Student: The target is a DUF2384 domain-containing protein from an unclassified Rhodanobacter: MGSSIESRRDEAIPSLPADERQAVFRAALRIERDPREATGWYLHTRIAELDDLTAAQLVACGRAAEVMRFLEAVCSGARD

The starting nanobody, numbered sequentially like the target, is: QVQLVETGGGLVQAGGSLRLSCAASGRTGRILVYAWFRQAPGTEREFVALIKWYGSTKYADSVKGRFVISRDNDKNMAYLQMNSLKSEDTAIYYCGAIVGQSPPGKGDPSDYDYWGQGTQVTVSS

Here is the predicted structure of the unmutated complex.
């Protein structure tokens, strides 16, 4: 029964929530130059396209890649 | 490559209301900021209000509590609801748009990538 191994490796996985949070924040700063406003967006603004969740909630749920793709669309001047 | 057209200006008595509209057309991407500026004869263009792509707003102190900015991304529209108008609100109102990167605070007029031609608002005493 190998189930006892799994609980200890989460801490060593690349792209931990802190790393993903930093990547999302850097991406947000490319469209919002004020770090205080970018932080406010990250913590409090619900993203309708992503289940009405905030970026912080999505990162905590392991969905940071979806937030990054959303921000890439905004950065590229994607159409509404 | 983006055109902005303001409508809704006119003559109104002090205490009255007007609603300005700013229609964006052309190769519109996601507009990061819509803003309203105004200019009275003999003065510099003055910031009035802005709204960011995620809904955050800022207002000049002179209009707080009286003016409300909003946007409709599906229609590429921004609006300025102007209530409790005063004679000192008389000006040409310009819609500005930023598509590149939102500046800190309200930014400067030079931060705006596109401008409309303006719409006159005249408040009679």
């Amino acid at each position: 029964m190998g189930s006892s191994i799994e609980s200890r490796r989460d801490e060593a996985i690349p792209s931990l929530p802190a790393d993903e949070r930093q990547a999302v924040f850097r991406a947000a700063l490319r469209i919002e130059r004020d770090p205080r406003e970018a932080t406010g967006w990250y913590l409090h603004t619900r993203i309708a396209e992503l289940d009405d969740l905030t970026a912080a909630q999505l990162v905590a749920c392991g969905r940071a890649a979806e937030v990054m793709r959303f921000l890439e669309a905004v950065c590229s001047g994607a159409r509404d | 490559q983006v055109q902005l057209v303001e409508t809704g200006g006119g003559l109104v008595q002090a205490g009255g209301s007007l609603r300005l509209s700013c229609a964006a057309s052309g190769r519109t991407g996601r507009i990061l900021v819509y803003a309203w500026f105004r200019q009275a004869p003999g003065t510099e263009r003055e910031f009035v209000a802005l709204i960011k792509w995620y809904g955050s707003t800022k207002y000049a102190d002179s209009v707080k509590g009286r003016f409300v900015i909003s946007r409709d991304n599906d229609k590429n529209m921004a609006y300025l609801q102007m209530n409790s108008l005063k004679s000192e609100d008389t000006a040409i109102y310009y819609c500005g748009a930023i598509v590149g990167q939102s500046p800190p605070g309200k930014g400067d007029p030079s931060d705006y990538d596109y401008w409309g031609q303006g719409t006159q608002v005249t408040v009679s005493s």

How does it sit?

Tutor: In CDR2, Trp53 packs against target Ile31, Trp41, Phe70 and Val74, while Lys52 forms salt bridges with target Glu32 and Glu37. CDR3 runs along target residues 29 to 33, and CDR1 reaches target Glu49. All structures and outcomes here come from computed models, not measurements.

Student: What about Ser102→Phe with Pro104→Glu in CDR3? The serine pairs its backbone with target Ile31 and Arg33, and the proline rests on Arg33.

Tutor: The mutant ranks worse than the start and has no reliable pose. Phenylalanine may crowd the backbone pairing, though either substitution could be responsible.

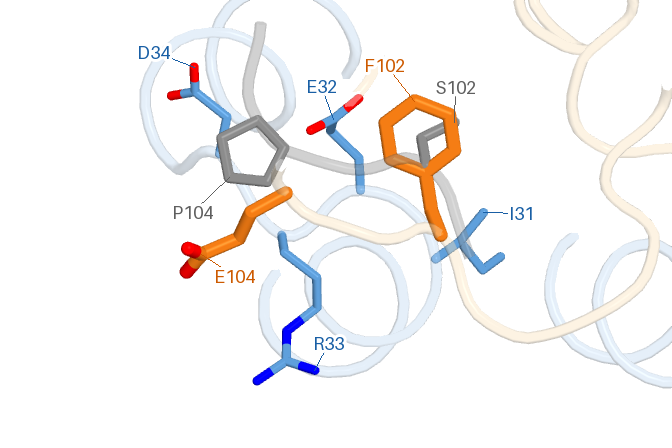
Ser102→Phe and Pro104→Glu near target Ile31, Glu32, Arg33 and Asp34, with old side chains gray, new ones orange and target residues blue. Each close-up shows one of several predicted models, with close polar atoms joined by dashes; a bond that most other predictions lack is treated as absent in the text.

Student: And Arg30→Ile with Leu32→Phe in CDR1? The arginine forms a salt bridge with target Glu49; the leucine grazes target Ile31 and Val74.

Tutor: This is expected to be a far weaker binder, and its placement is uncertain. Lost charge pairing and added bulk are both plausible causes.

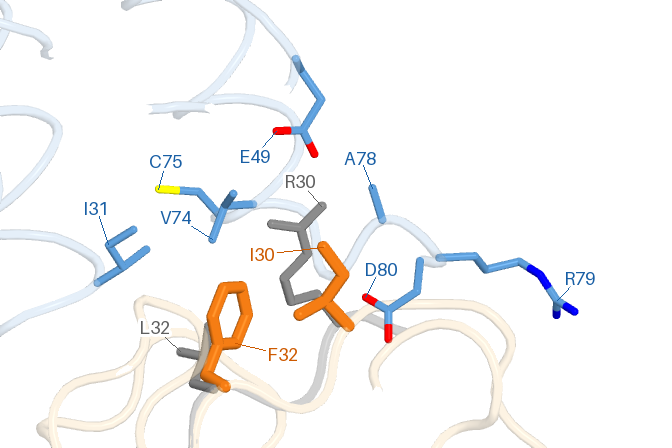
Arg30→Ile and Leu32→Phe, overlaid on the earlier pose, near target Ile31, Glu49 and Val74.

Student: Suppose those Glu49 and Arg33 contacts are changed through Arg30→Ser and Pro104→Phe?

Tutor: The modelled interface deteriorates. Ser30 lies against target Ala78, and Phe104 against target Asp34 and Pro35. These contacts apparently cannot offset the missing salt bridge and binder Gln101's loosened hold.

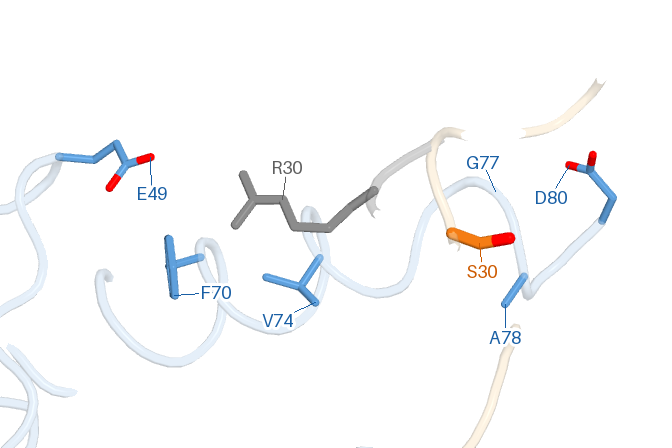
Arg30→Ser near target Glu49, Val74 and Ala78.

Student: How about Lys58→Tyr, Gly100→Asp and Pro104→Gly? Lys58 in CDR2 forms a salt bridge with target Glu37, Gly100 has no steady partner, and Pro104 touches target Arg33.

Tutor: The combination is computed to be favorable and becomes the incumbent. Tyr58 hydrogen-bonds to Glu37, as does the backbone of binder Gly105, while Asp100 finds no steady contact. Glycine at 104 may let the loop settle closer, but no substitution is isolated.

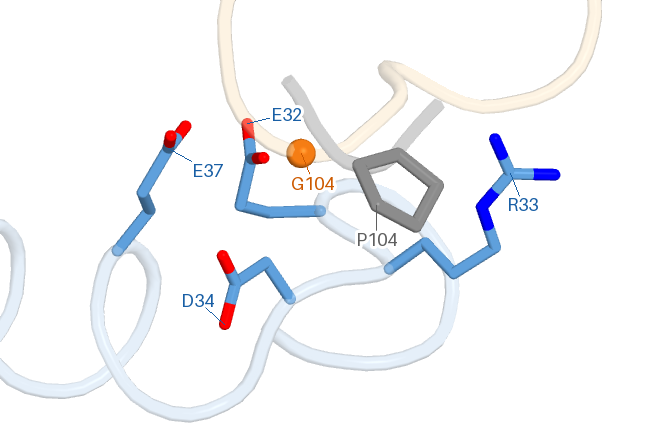
Pro104→Gly near target Arg33, Asp34 and Glu37.

Student: Then Tyr58→Asn with Gln101→Tyr? Tyr58 holds target Glu37, while Gln101 hydrogen-bonds to target Leu29's backbone and packs on Ile31 and Arg33.

Tutor: It ranks far worse, with no dependable pose. Asparagine may be too short for Glu37, and tyrosine may fit poorly where glutamine did.

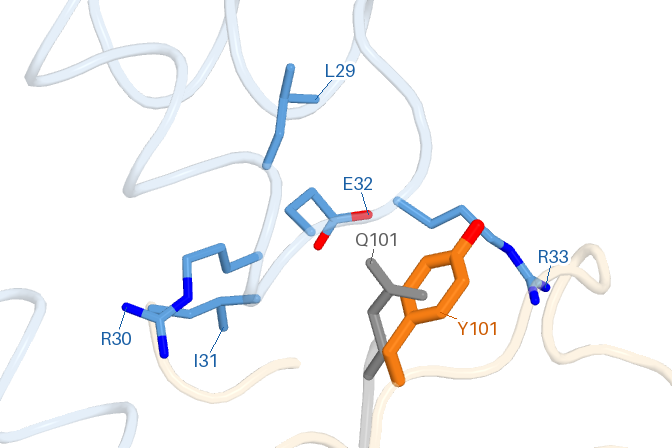
Gln101→Tyr, overlaid on the earlier pose, near target Leu29, Ile31 and Arg33.

Student: What of Tyr58→His with Ser102→Ile? Besides Tyr58's bond to target Glu37, that involves the serine's backbone pairing and its hydrogen bond to target Glu32.

Tutor: The pair is computed to be unfavorable. Ile102 keeps the pairing but has no hydroxyl for Glu32, and His58 makes no steady contact. Losing both bonds to the glutamates probably matters.

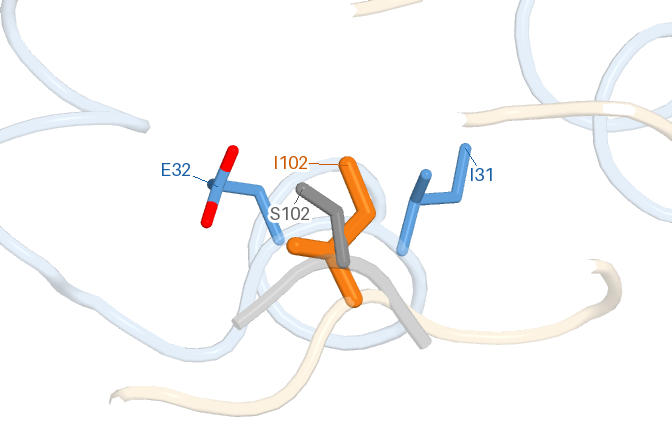
Ser102→Ile beside target Ile31 and Glu32.

Student: And Gly29→Ser with Gln101→Tyr? The glycine brushes target Gly77; the glutamine contacts target Leu29, Ile31 and Arg33.

Tutor: This one ranks worse. Ser29 packs on Gly77, Tyr101 retains only Arg33, and binder Arg30 leaves target Cys75. Both Tyr101 mutants fall behind, suggesting the ring suits this spot poorly.

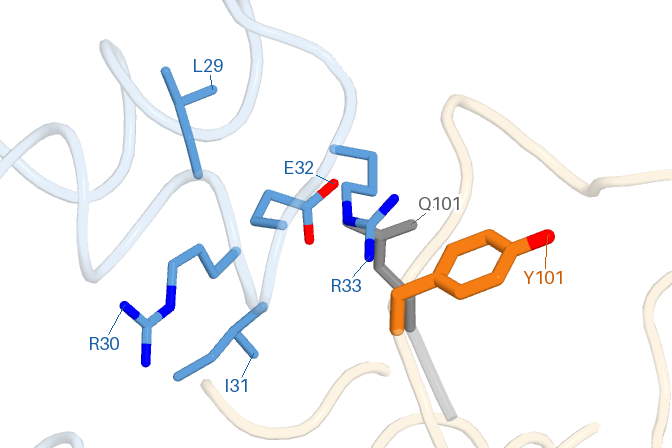
Gln101→Tyr near target Leu29, Ile31 and Arg33.

Student: What happens with Leu32→Val and Tyr54→Asn? Leu32 packs against target Ile31, and Tyr54 against target Trp41 and Thr45.

Tutor: A much weaker binder is expected, and the model cannot place it confidently. Both side chains shrink, plausibly leaving hydrophobic surface uncovered.

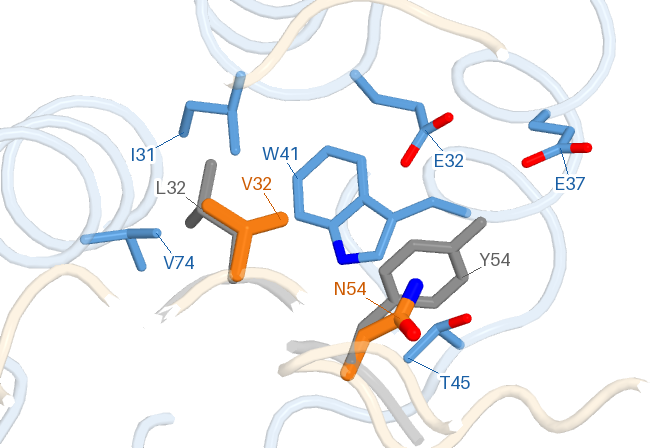
Tyr54→Asn and Leu32→Val, overlaid on the earlier pose, near target Ile31, Trp41 and Thr45.

Student: Consider Arg27→Val with Gln101→Ala. Arg27 in CDR1 has no steady partner; Gln101 still contacts target Leu29, Ile31 and Arg33.

Tutor: The modelled interface improves, making this the incumbent. Ala101 keeps only Arg33, and Val27 has no steady contact. However, binder Arg30 trades target Cys75 for the Glu49 salt bridge, and Trp53 gains a hydrogen bond to target Glu32. The benefit may come from resettling.

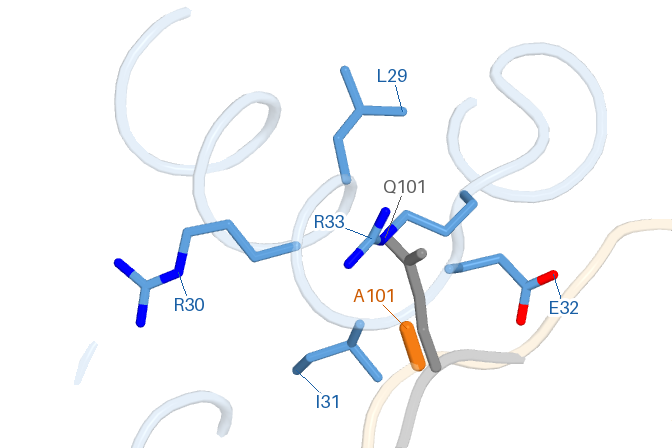
Gln101→Ala near target Leu29, Ile31 and Arg33.

Student: And Val99→Ala with Tyr114→Phe? Neither CDR3 residue steadily touches the target.

Tutor: The mutant ranks worse. The replacements make no steady contacts either, so the interface offers no explanation.

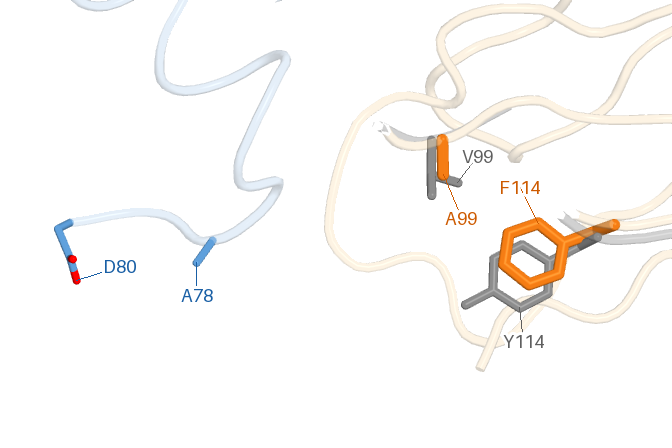
Val99→Ala and Tyr114→Phe with target Ala78 and Asp80.

Student: What about Ile31→Val in CDR1 with Tyr114→Trp? These also lack steady target contacts.

Tutor: It is expected to be a stronger binder and takes over as incumbent. Trp114 and framework Val2 pack on target Ala78, and the backbones of Gly26 and Val27 hydrogen-bond to target Arg79. The larger ring may help secure the target's tail, though Val31 could contribute indirectly.

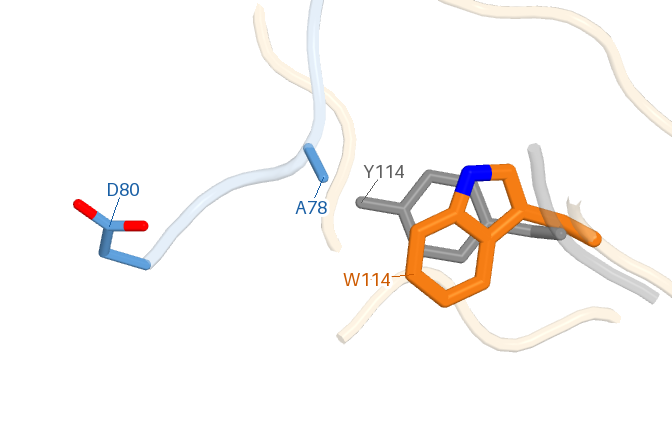
Tyr114→Trp near target Ala78 and Asp80.

Student: How do Gly26→Pro, Trp53→Ala and Tyr54→Glu fare? Gly26 pairs with target Arg79, Trp53 covers the patch around target Phe70, and Tyr54 rests on target Trp41 and Thr45.

Tutor: They are computed to be highly unfavorable, leaving no trustworthy pose. Removing both rings probably strips away the central packing, and proline lacks a backbone NH to donate.

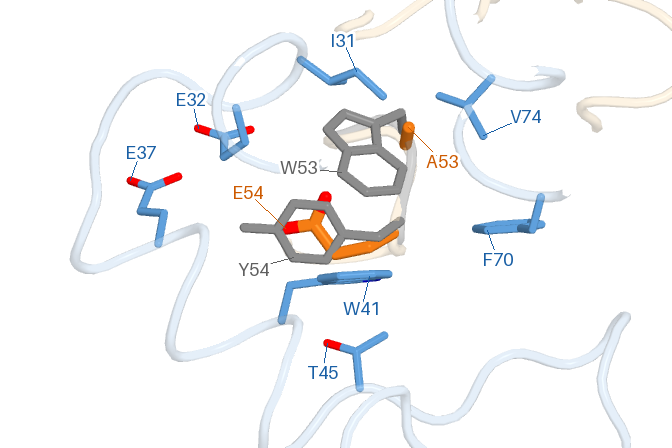
Trp53→Ala and Tyr54→Glu, overlaid on the earlier pose, near target Ile31, Trp41, Phe70 and Val74.

Student: And Thr28→Ile with Asp100→Asn? Thr28 hydrogen-bonds to target Gly77 through backbone and side chain and packs on Arg79; Asp100 skims target Ser76 to Ala78.

Tutor: The ranking is essentially level, so the incumbent stays. Ile28 preserves the backbone bond and packing, Asn100 remains peripheral, and Val27's bond to target Arg79 goes. The threonine hydroxyl seems dispensable.

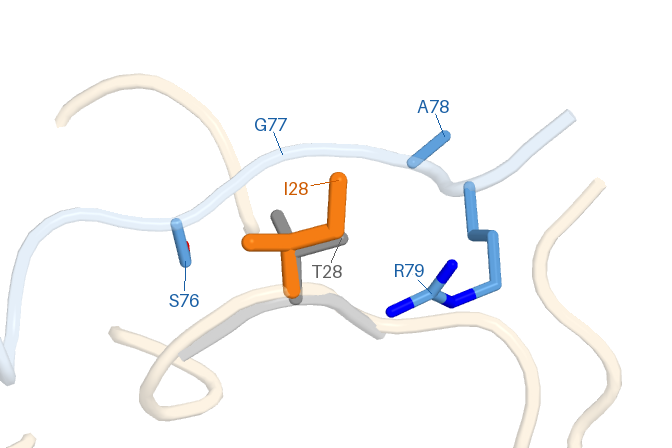
Thr28→Ile near target Gly77 and Arg79.

Student: What about Arg30→Thr with Gly104→Lys? Arg30 reaches target Glu49, packs on Phe70 and Val74, and makes backbone bonds to Val74 and Ser76. Gly104 grazes target Asp34 and Glu37.

Tutor: The modelled interface deteriorates sharply. Thr30 keeps the backbone bonds but loses Glu49 and Phe70, while Lys104 lies against target Arg33, possibly with charge repulsion. Every mutant lacking Arg30 ranks worse, suggesting its length and charge matter, though each carries another substitution.

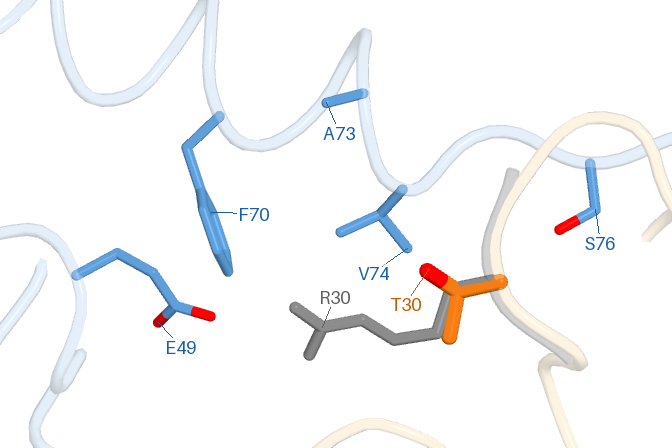
Arg30→Thr near target Glu49, Phe70, Val74 and Ser76.

Student: And Gly29→Pro, Leu32→Ile and Asp100→Glu? Gly29 lightly touches target Ala73 to Ser76, Leu32 packs on target Ile31, and Asp100 skims the tail.

Tutor: This ranks far worse. Pro29 packs on Ala73 and Val74, Ile32 keeps Ile31, and Glu100 makes only glancing contacts. But binder Val2, Gly26 and Val27 release target Ala78 and Arg79, perhaps because proline reshapes CDR1.

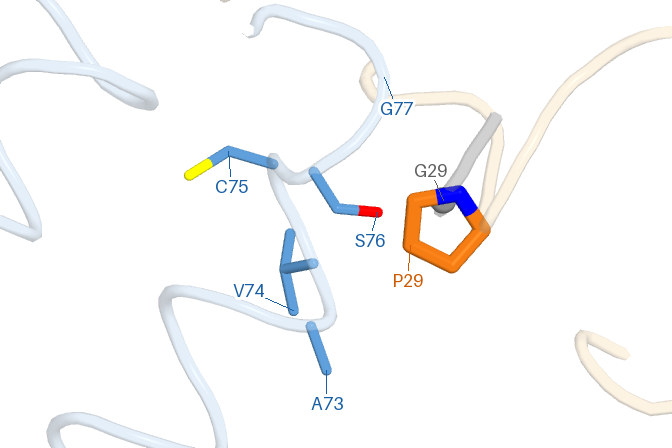
Gly29→Pro near target Ala73, Val74 and Ser76.

Student: How about Thr28→Asp with Tyr54→Ser? Thr28 holds target Gly77 and Arg79, and Tyr54 covers target Trp41 and Thr45.

Tutor: A far weaker binder is expected, with no settled pose. The same happens in every mutant without Tyr54, which points to the lost ring, although Asp28 may share responsibility.

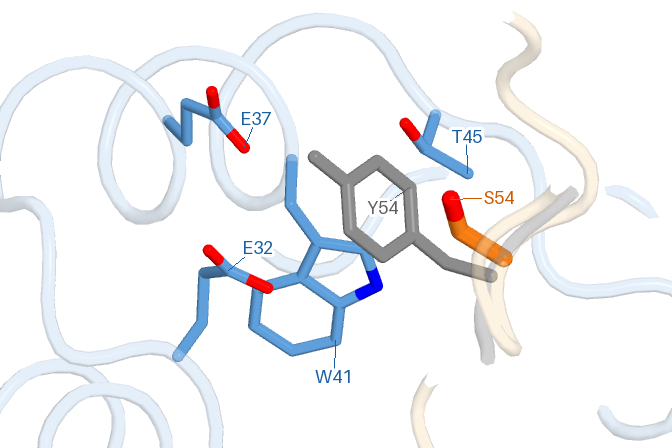
Tyr54→Ser, overlaid on the earlier pose, near target Trp41 and Thr45.

Student: And Thr28→Leu with Ala101→Gln? Thr28 has those Gly77 and Arg79 contacts, and Ala101 touches target Arg33.

Tutor: The modelled interface is about as good as before, and the incumbent remains. Leu28 packs along target Gly77 to Arg79, and Gln101 hydrogen-bonds to target Leu29 and Arg33. Those gains may be offset as Trp53 leaves target Phe70 and Val27 loses its bond to Arg79.

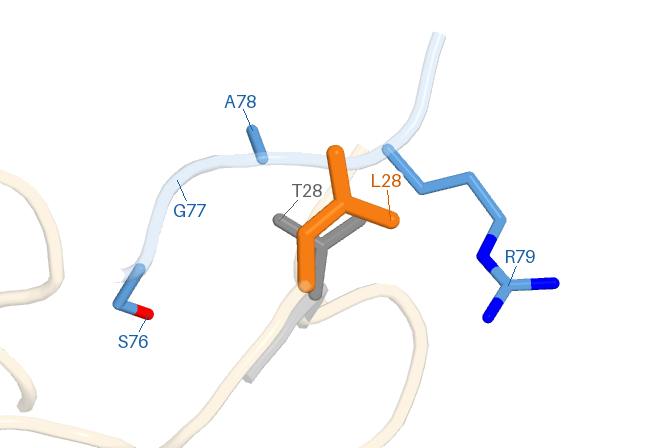
Thr28→Leu near target Gly77, Ala78 and Arg79.

Student: Which design comes out best?

Tutor: The incumbent carrying Arg27→Val, Ile31→Val, Lys58→Tyr, Gly100→Asp, Gln101→Ala, Pro104→Gly and Tyr114→Trp. It ranks far better than the start and has a confidently predicted interface: QVQLVETGGGLVQAGGSLRLSCAASGVTGRVLVYAWFRQAPGTEREFVALIKWYGSTYYADSVKGRFVISRDNDKNMAYLQMNSLKSEDTAIYYCGAIVDASPGGKGDPSDYDWWGQGTQVTVSS

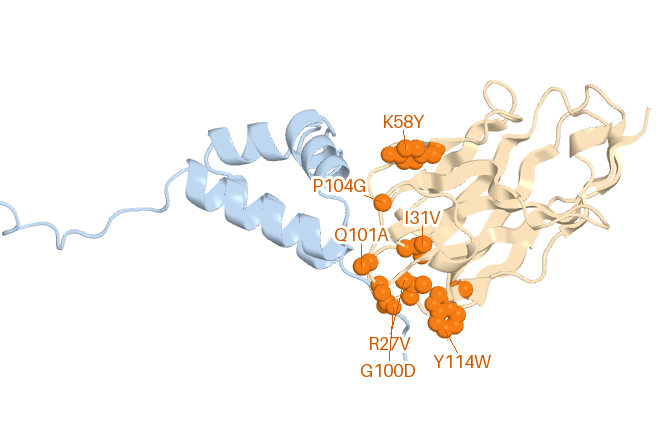
The final complex, with the target pale blue, the binder pale orange and side chains that differ from the start as orange spheres.

Student: So what does this target want from a binder?

Tutor: The predictions favor aromatic Trp53 and Tyr54 over the target's hydrophobic patch around Ile31, Trp41, Phe70 and Val74, with binder Leu32 alongside. They favor long, positive side chains facing its glutamates, namely Arg30 for Glu49 and Lys52 for Glu32 and Glu37, plus a small hydroxyl-bearing Ser102 whose backbone pairs with target Ile31 and Arg33. The target's tail is best held by CDR1 backbone bonds, with Trp114 against Ala78.

Binder position 28 tolerates threonine, isoleucine or leucine, and 101 alanine or glutamine. Since substitutions come in groups, the cautions are inferences: avoid shortening Arg30, removing the rings at 53 and 54, putting proline at 26 or 29, or adding bulk at 101, 102 and 104.